Interviewer: The target is cytochrome c oxidase assembly factor 6: MTDKPSFPNAESRKLCWAARDDYFKCLNNNSGDETKCAQKRQGFDEHCSKTWVKYFIRRRDFLKYKDEVQEKGFIPTEDEEKT

The starting nanobody, numbered sequentially along its chain, is: EVQLVESGGGLVQPGGSLRLSCAASGRIYGIFALAWFRQAPGQEREFVAGIDLDIDMTLYADSVRGRFTNSRDNSKNTLYLQMNSLRAEDTAVYYCAAIKDDYTGIDDYESAMTYWGQGTLVTVSS

The predicted pose of the binder on its target:
Amino acid sequence: MTDKPSFPNAESRKLCWAARDDYFKCLNNNSGDETKCAQKRQGFDEHCSKTWVKYFIRRRDFLKYKDEVQEKGFIPTEDEEKT
Amino acid sequence: EVQLVESGGGLVQPGGSLRLSCAASGRIYGIFALAWFRQAPGQEREFVAGIDLDIDMTLYADSVRGRFTNSRDNSKNTLYLQMNSLRAEDTAVYYCAAIKDDYTGIDDYESAMTYWGQGTLVTVSS
């Protein structure tokens, strides 16, 4: 049985997440303007698999939608908690 | 609280198949993701597969892509992991995990998971 404390997959995932966070931070700072964040997007695509890139973007879009509905005082399942 | 109960582990020969189940019960409202992790002796726990219930998207670790399939039975709040073409390196304790944090997506680190099952042992040996 082989013990490998510095697993290569774990380091690759940390690079992916850092690149994701850099890209999303750039979008947040630039009102979602992807053309101003092209270099950060390239890093995101380079360090993460296509499946994880797609997932993180879709999850971010979902959370923004959910926050917008909450801020405007309407989420059908959560209206009961606001009263 | 949420309770997760895994089942379906056992001893299987290389090239064989097993199907794991994870039944979720208790106060399950607000769970947005369910995932499988595994831990072999002397190794860190690693992500295997997961499903984000909010956006209905399934994700797999590269080491299992094409061999393992997640599926679920919505009527029973049960997640399944179909494991095909099993190899000796798939030997591990397999854990089901769940996330209730709306601001954290699925990731492949255990720190994102809010709830854990107790695990089911899968042994792949001739």

Where do they meet?

Designer: On a helical surface of the target. The binder's CDR2 lies against target Trp52, Tyr55, Arg58, Arg59 and Phe62, while CDR3 also reaches target Trp17. All structures and outcomes here come from computation, not from experiment.

Interviewer: Each trial changes the best binder so far, the parent sequence. What happens with Asp54His, Asp102Met and Tyr109Gly?

Designer: Predicted binding is far weaker. In the parent, Asp54 forms a salt bridge with target Arg59, Asp102 has a backbone hydrogen bond to that arginine, and Tyr109 rests on target Trp17. The variant has no reliable placement. Removing acids near an arginine may hurt, but the effects cannot be separated.

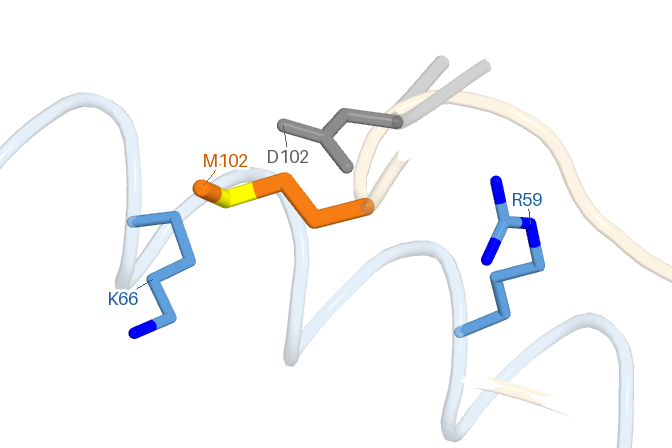
Asp102Met near target Arg59 and Lys66, with the old side chain gray, the new one orange and target residues blue. These views use one predicted model apiece and draw its polar contacts as dashes; the discussion ignores those that don't recur across predictions.

Interviewer: And Asp54Ile with Leu59Glu?

Designer: This variant is much less likely to bind, by the model, and its position is uncertain. Isoleucine cannot keep the salt bridge to target Arg59, while glutamate puts charge where leucine lay against target Trp52 and Tyr55. Either could be costly.

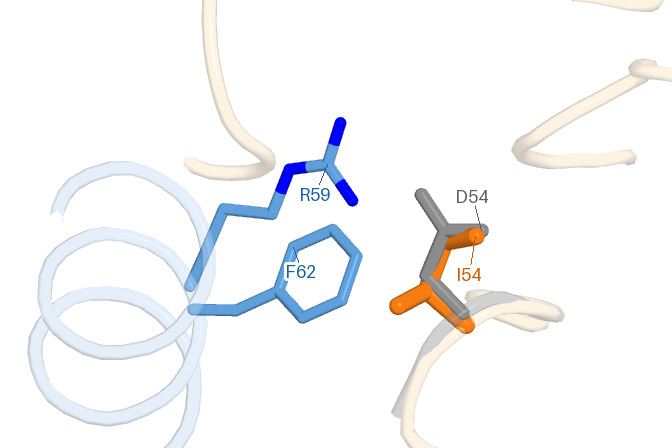
Asp54Ile overlaid on the parent's pose, beside target Arg59 and Phe62.

Interviewer: What about Asp54Ala, Asp107Phe and Asp108Ser?

Designer: Predicted binding drops sharply, with no dependable pose. Alanine gives up the bridge to target Arg59, and the other replaced aspartates both touched target Trp17. Stripping negative charge plausibly suits this arginine-rich surface poorly.

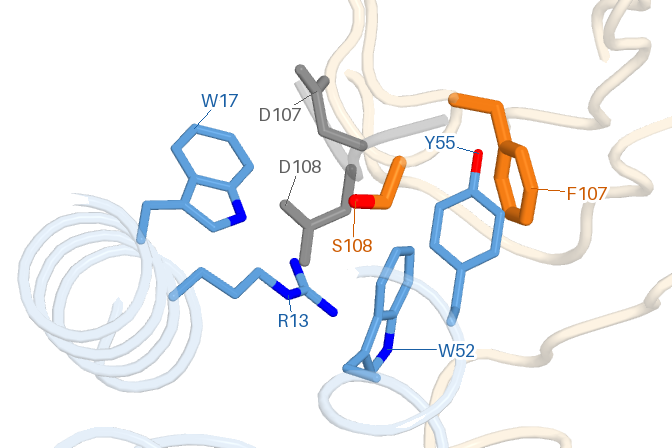
Asp107Phe and Asp108Ser overlaid on the parent's pose, with target Arg13, Trp17, Trp52 and Tyr55.

Interviewer: Next come Asp52Glu, Asp102Ser and Tyr109Asp.

Designer: By the model, they make the nanobody far less likely to bind. In CDR2, Asp52 hydrogen-bonds to target Tyr55 and pairs with target Arg59. Longer glutamate might spoil that geometry, but with CDR3 also changed and no trustworthy pose, this is conjecture.

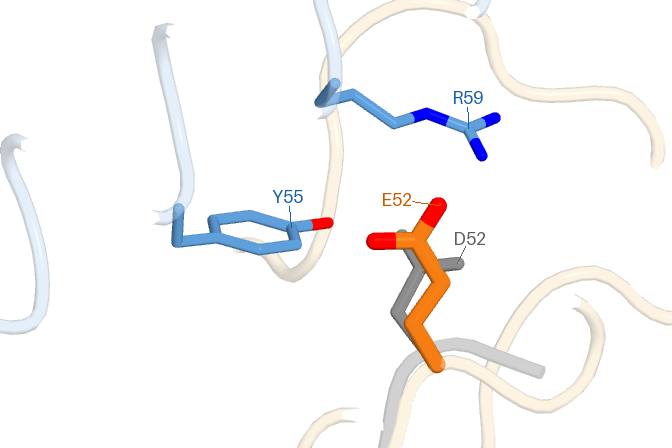
Asp52Glu overlaid on the parent's pose, beside target Tyr55 and Arg59.

Interviewer: How do Asp102Glu and Tyr109Leu fare?

Designer: Predicted binding is weaker. Glutamate keeps the charge near target Arg59, and leucine offers a nonpolar replacement for the ring on target Trp17. Yet the model cannot place the variant with confidence, so contacts offer no explanation.

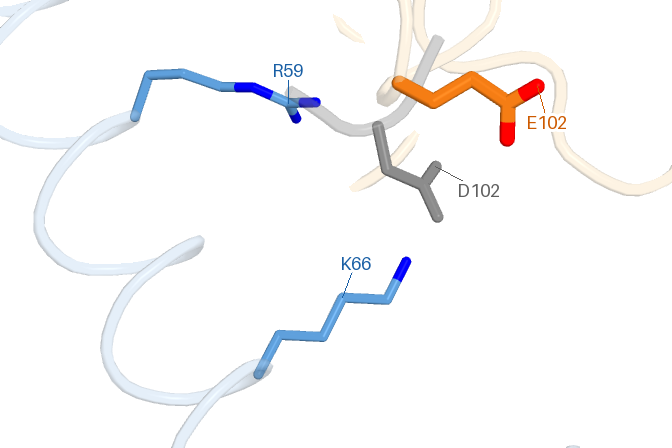
Asp102Glu overlaid on the parent's pose, near target Arg59 and Lys66.

Interviewer: What do Leu59Ile, Thr104Tyr and Tyr109Lys do?

Designer: They leave predicted binding about the same. Ile59 covers target Trp52 and Tyr55 as leucine did. Tyr104 reaches target Arg20, Asp21 and Phe24, where threonine had no lasting contact, but Lys109 lets go of target Trp17. Gain and loss may cancel, and the starting design remains the parent.

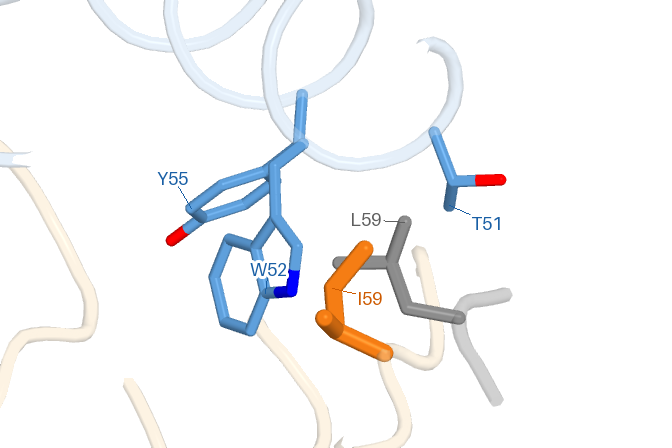
Leu59Ile beside target Thr51, Trp52 and Tyr55.

Interviewer: And Leu59Ile with Tyr103Arg and Tyr109Asp?

Designer: This design is more likely to bind, by the model. Tyr103 only grazed target Leu63, whereas arginine lies against it and forms a salt bridge with target Asp67. Ile59 adds target Thr51 to its contacts, and position 109 moves from target Trp17 to Arg13. The binder shifts, letting its Asp107 pair with target Arg13, though its Phe32 leaves target Arg59. Better charge matching is a plausible reason. All three changes enter the parent sequence.

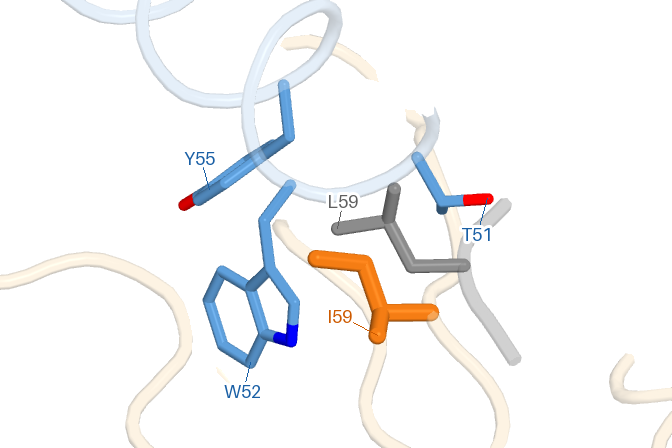
Leu59Ile with target Thr51, Trp52 and Tyr55.

Interviewer: What follows from Asp54Glu, Met57Phe and Ile106Leu?

Designer: Stronger predicted binding. Glu54 keeps the bridge to target Arg59 and, being longer, also reaches target Lys66. Phe57 retains methionine's contacts with target Lys54, Tyr55 and Arg58 and extends to Thr51. Leu106 sits against target Trp52 and Tyr55 just as isoleucine did. The extra ion pair and broader ring may both help, and the whole set carries forward.

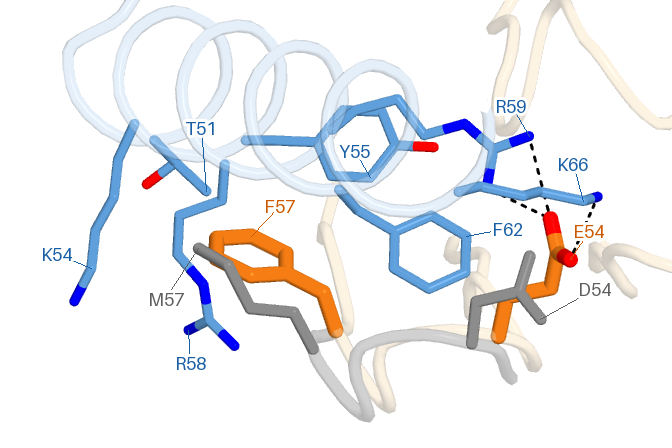
Met57Phe and Asp54Glu among target Thr51, Lys54, Tyr55, Arg58, Arg59, Phe62 and Lys66.

Interviewer: How about Gly105Tyr and Asp107Ser?

Designer: The pair makes the nanobody more likely to bind, by the model. Glycine hardly met the target, while Tyr105 nestles against target Phe24, Tyr55, Phe56 and Arg59. Ser107 gives up the bridge to target Arg13 and merely brushes Trp17 and Trp52. The binder's Phe32 and Thr104 also engage target Arg59. Filling an aromatic patch probably outweighs the lost ion pair. Both changes join the parent sequence.

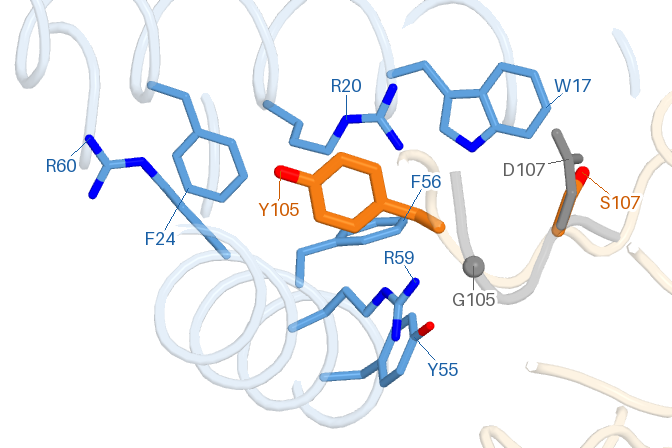
Gly105Tyr and Asp107Ser with target Trp17, Arg20, Phe24, Tyr55, Phe56, Arg59 and Arg60.

Interviewer: And Ile99Leu with Thr114Asp?

Designer: Predicted binding is essentially unchanged. Neither CDR3 position holds on to the target before or after, which probably explains the tolerance. The parent stays.

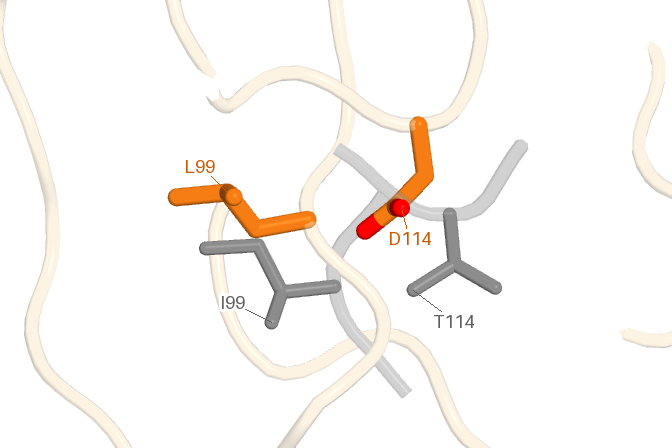
Ile99Leu and Thr114Asp, with no target residue close enough to draw.

Interviewer: What happens with Ile55Phe and Leu106Trp?

Designer: Predicted binding becomes much weaker, and no convincing pose emerges. The parent's Ile55 fits among target Tyr55, Arg58, Arg59 and Phe62, and its Leu106 also leans on that tyrosine. Both make backbone hydrogen bonds, so bulky rings might push the loops out of register.

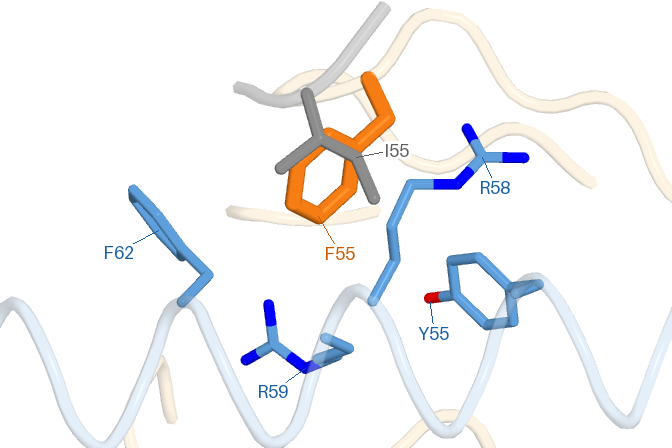
Ile55Phe among target Tyr55, Arg58, Arg59 and Phe62.

Interviewer: Then Tyr105Gln and Ser107Val?

Designer: That variant is far less likely to bind, by the model. Polar glutamine loses tyrosine's hold on the target's aromatic patch. Val107 gains contact with target Trp52 and Tyr55, but the binder's Ile59 and Leu106 lose interactions with that tyrosine. The missing ring is my main suspect, although valine may also disturb the loop.

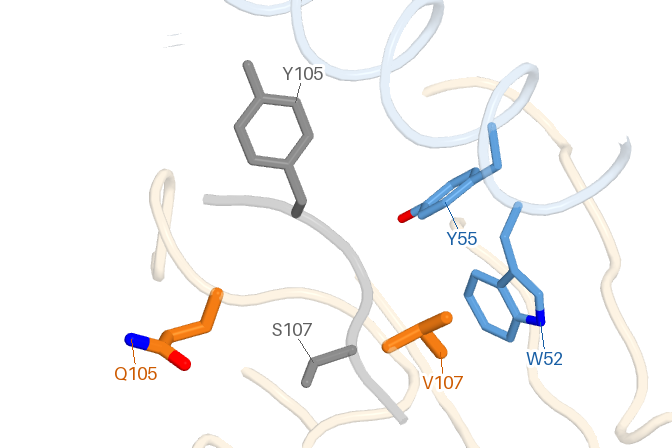
Tyr105Gln and Ser107Val, with the old binder overlaid on the new pose, near target Trp52 and Tyr55.

Interviewer: What about Phe57Ile, Arg103Tyr and Thr104Lys?

Designer: By the model, binding is about as likely as before. Ile57 keeps target Tyr55 and Arg58 but loses Thr51 and Lys54. Tyr103 drops arginine's links to target Asp67 and Gln70, while also removing a positive charge near target Lys66. Lys104 preserves the backbone bond to target Arg59 and adds contact with Leu63. These effects may offset each other, and the parent is retained.

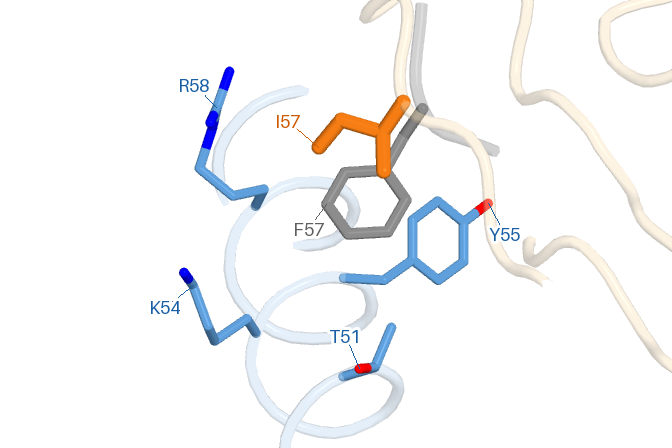
Phe57Ile beside target Thr51, Lys54, Tyr55 and Arg58.

Interviewer: And Phe57Tyr, Thr104Ala and Ser107Asp?

Designer: Predicted binding weakens. Tyr57 trades packing against target Thr51 for a hydrogen bond to its backbone. Ala104 keeps the backbone bond to target Arg59, and Asp107 touches target Trp17 without regaining the earlier salt bridge. The binder's Tyr105 slips off target Tyr55, so the new hydrogen bond may come with a poorer overall fit.

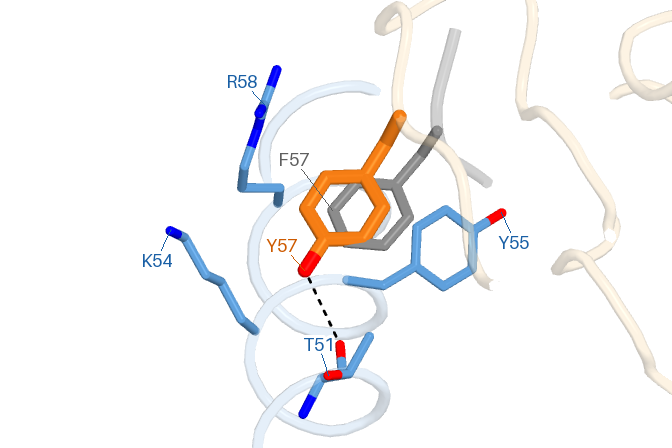
Phe57Tyr beside target Thr51, Lys54, Tyr55 and Arg58.

Interviewer: How do Ile55Met, Phe57Trp and Leu106Ile turn out?

Designer: With far weaker predicted binding. Met55 loses isoleucine's contact with target Tyr55 and its backbone bond to target Arg58, while Trp57 no longer touches target Thr51. Ile106 keeps its hold on target Tyr55 and was present in earlier parents, so I suspect the CDR2 changes.

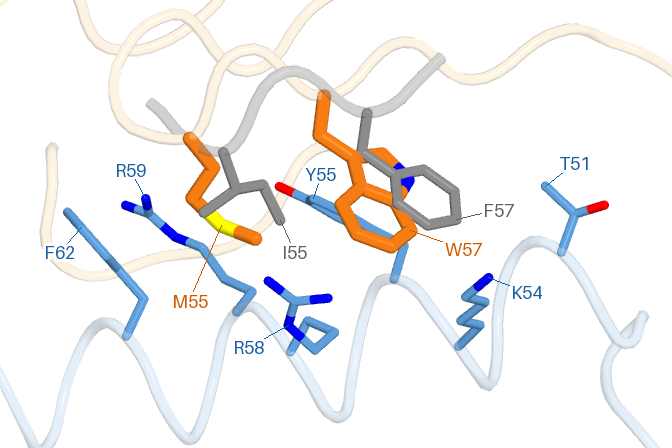
Ile55Met and Phe57Trp among target Thr51, Lys54, Tyr55, Arg58, Arg59 and Phe62.

Interviewer: What of Asp102Thr, Leu106Ala and Ser107Arg?

Designer: Predicted binding holds roughly level, so the parent stands. Thr102 loses aspartate's links to target Lys66 but keeps the backbone bond to Arg59. Ala106 still touches target Tyr55 and keeps the backbone bond there, and Arg107 settles against target Trp17. Backbone bonds can survive a side-chain swap, which may explain the tolerance.

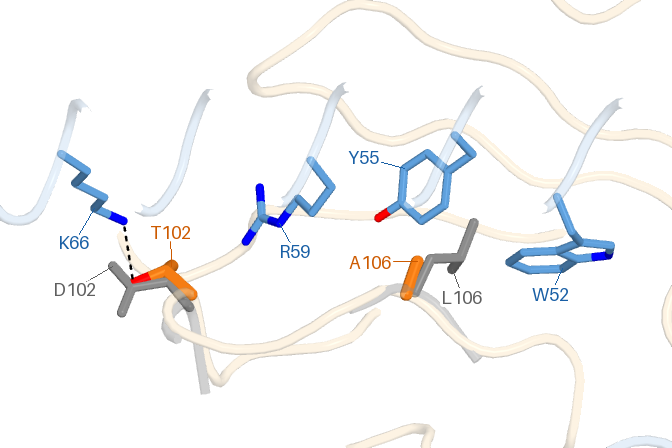
Leu106Ala and Asp102Thr with target Trp52, Tyr55, Arg59 and Lys66.

Interviewer: And Phe57Tyr with Asp108Val and Asp109Gly?

Designer: It is less likely to bind, by the model. Tyr57 again bonds to the backbone of target Thr51. Val108 touches target Phe7, Arg13 and Trp52 but forfeits aspartate's salt bridge and backbone bond to Arg13. Gly109 abandons target Arg13 and Trp17. Losing the acids may matter, though both variants carrying Tyr57 fall behind.

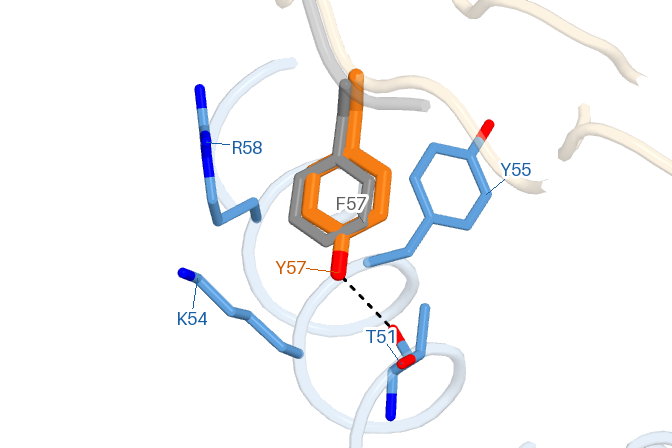
Phe57Tyr with target Thr51, Lys54, Tyr55 and Arg58.

Interviewer: Which design is best overall?

Designer: The parent sequence carrying Asp54Glu, Met57Phe, Leu59Ile, Tyr103Arg, Gly105Tyr, Ile106Leu, Asp107Ser and Tyr109Asp. Its modelled interface is confident, and its predicted binding is far stronger than the starting design's.

Its sequence is: EVQLVESGGGLVQPGGSLRLSCAASGRIYGIFALAWFRQAPGQEREFVAGIDLEIDFTIYADSVRGRFTNSRDNSKNTLYLQMNSLRAEDTAVYYCAAIKDDRTYLSDDESAMTYWGQGTLVTVSS

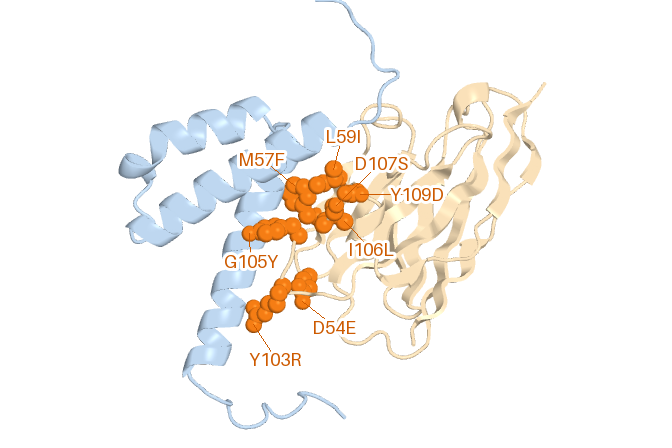
The final complex, with the target pale blue, the binder pale orange and side chains that differ from the start as orange spheres.

Interviewer: What does this target want from a binder?

Designer: The predictions favor nonpolar packing around target Tyr55, flanked by matched charges, though grouped changes leave individual credit uncertain. The core uses binder Ile55, Phe57 and Ile59, with a tyrosine at 105 reaching target Phe24 and Phe56. Around it, binder Asp52 and Glu54 meet target Arg59, Glu54 also reaches Lys66, and binder Asp108 and Asp109 face target Arg13. Binder Arg103 pairs with target Asp67, although it appears replaceable. Binder positions 102, 104 and 106 supply backbone hydrogen bonds and accept some variation.

The predictions argue against removing the acid at binder position 54, replacing Ile55, or trading the ring at 105 for a polar chain. They also suggest caution with tyrosine or tryptophan at 57, tryptophan at 106, and losing the acids at 108 and 109 together.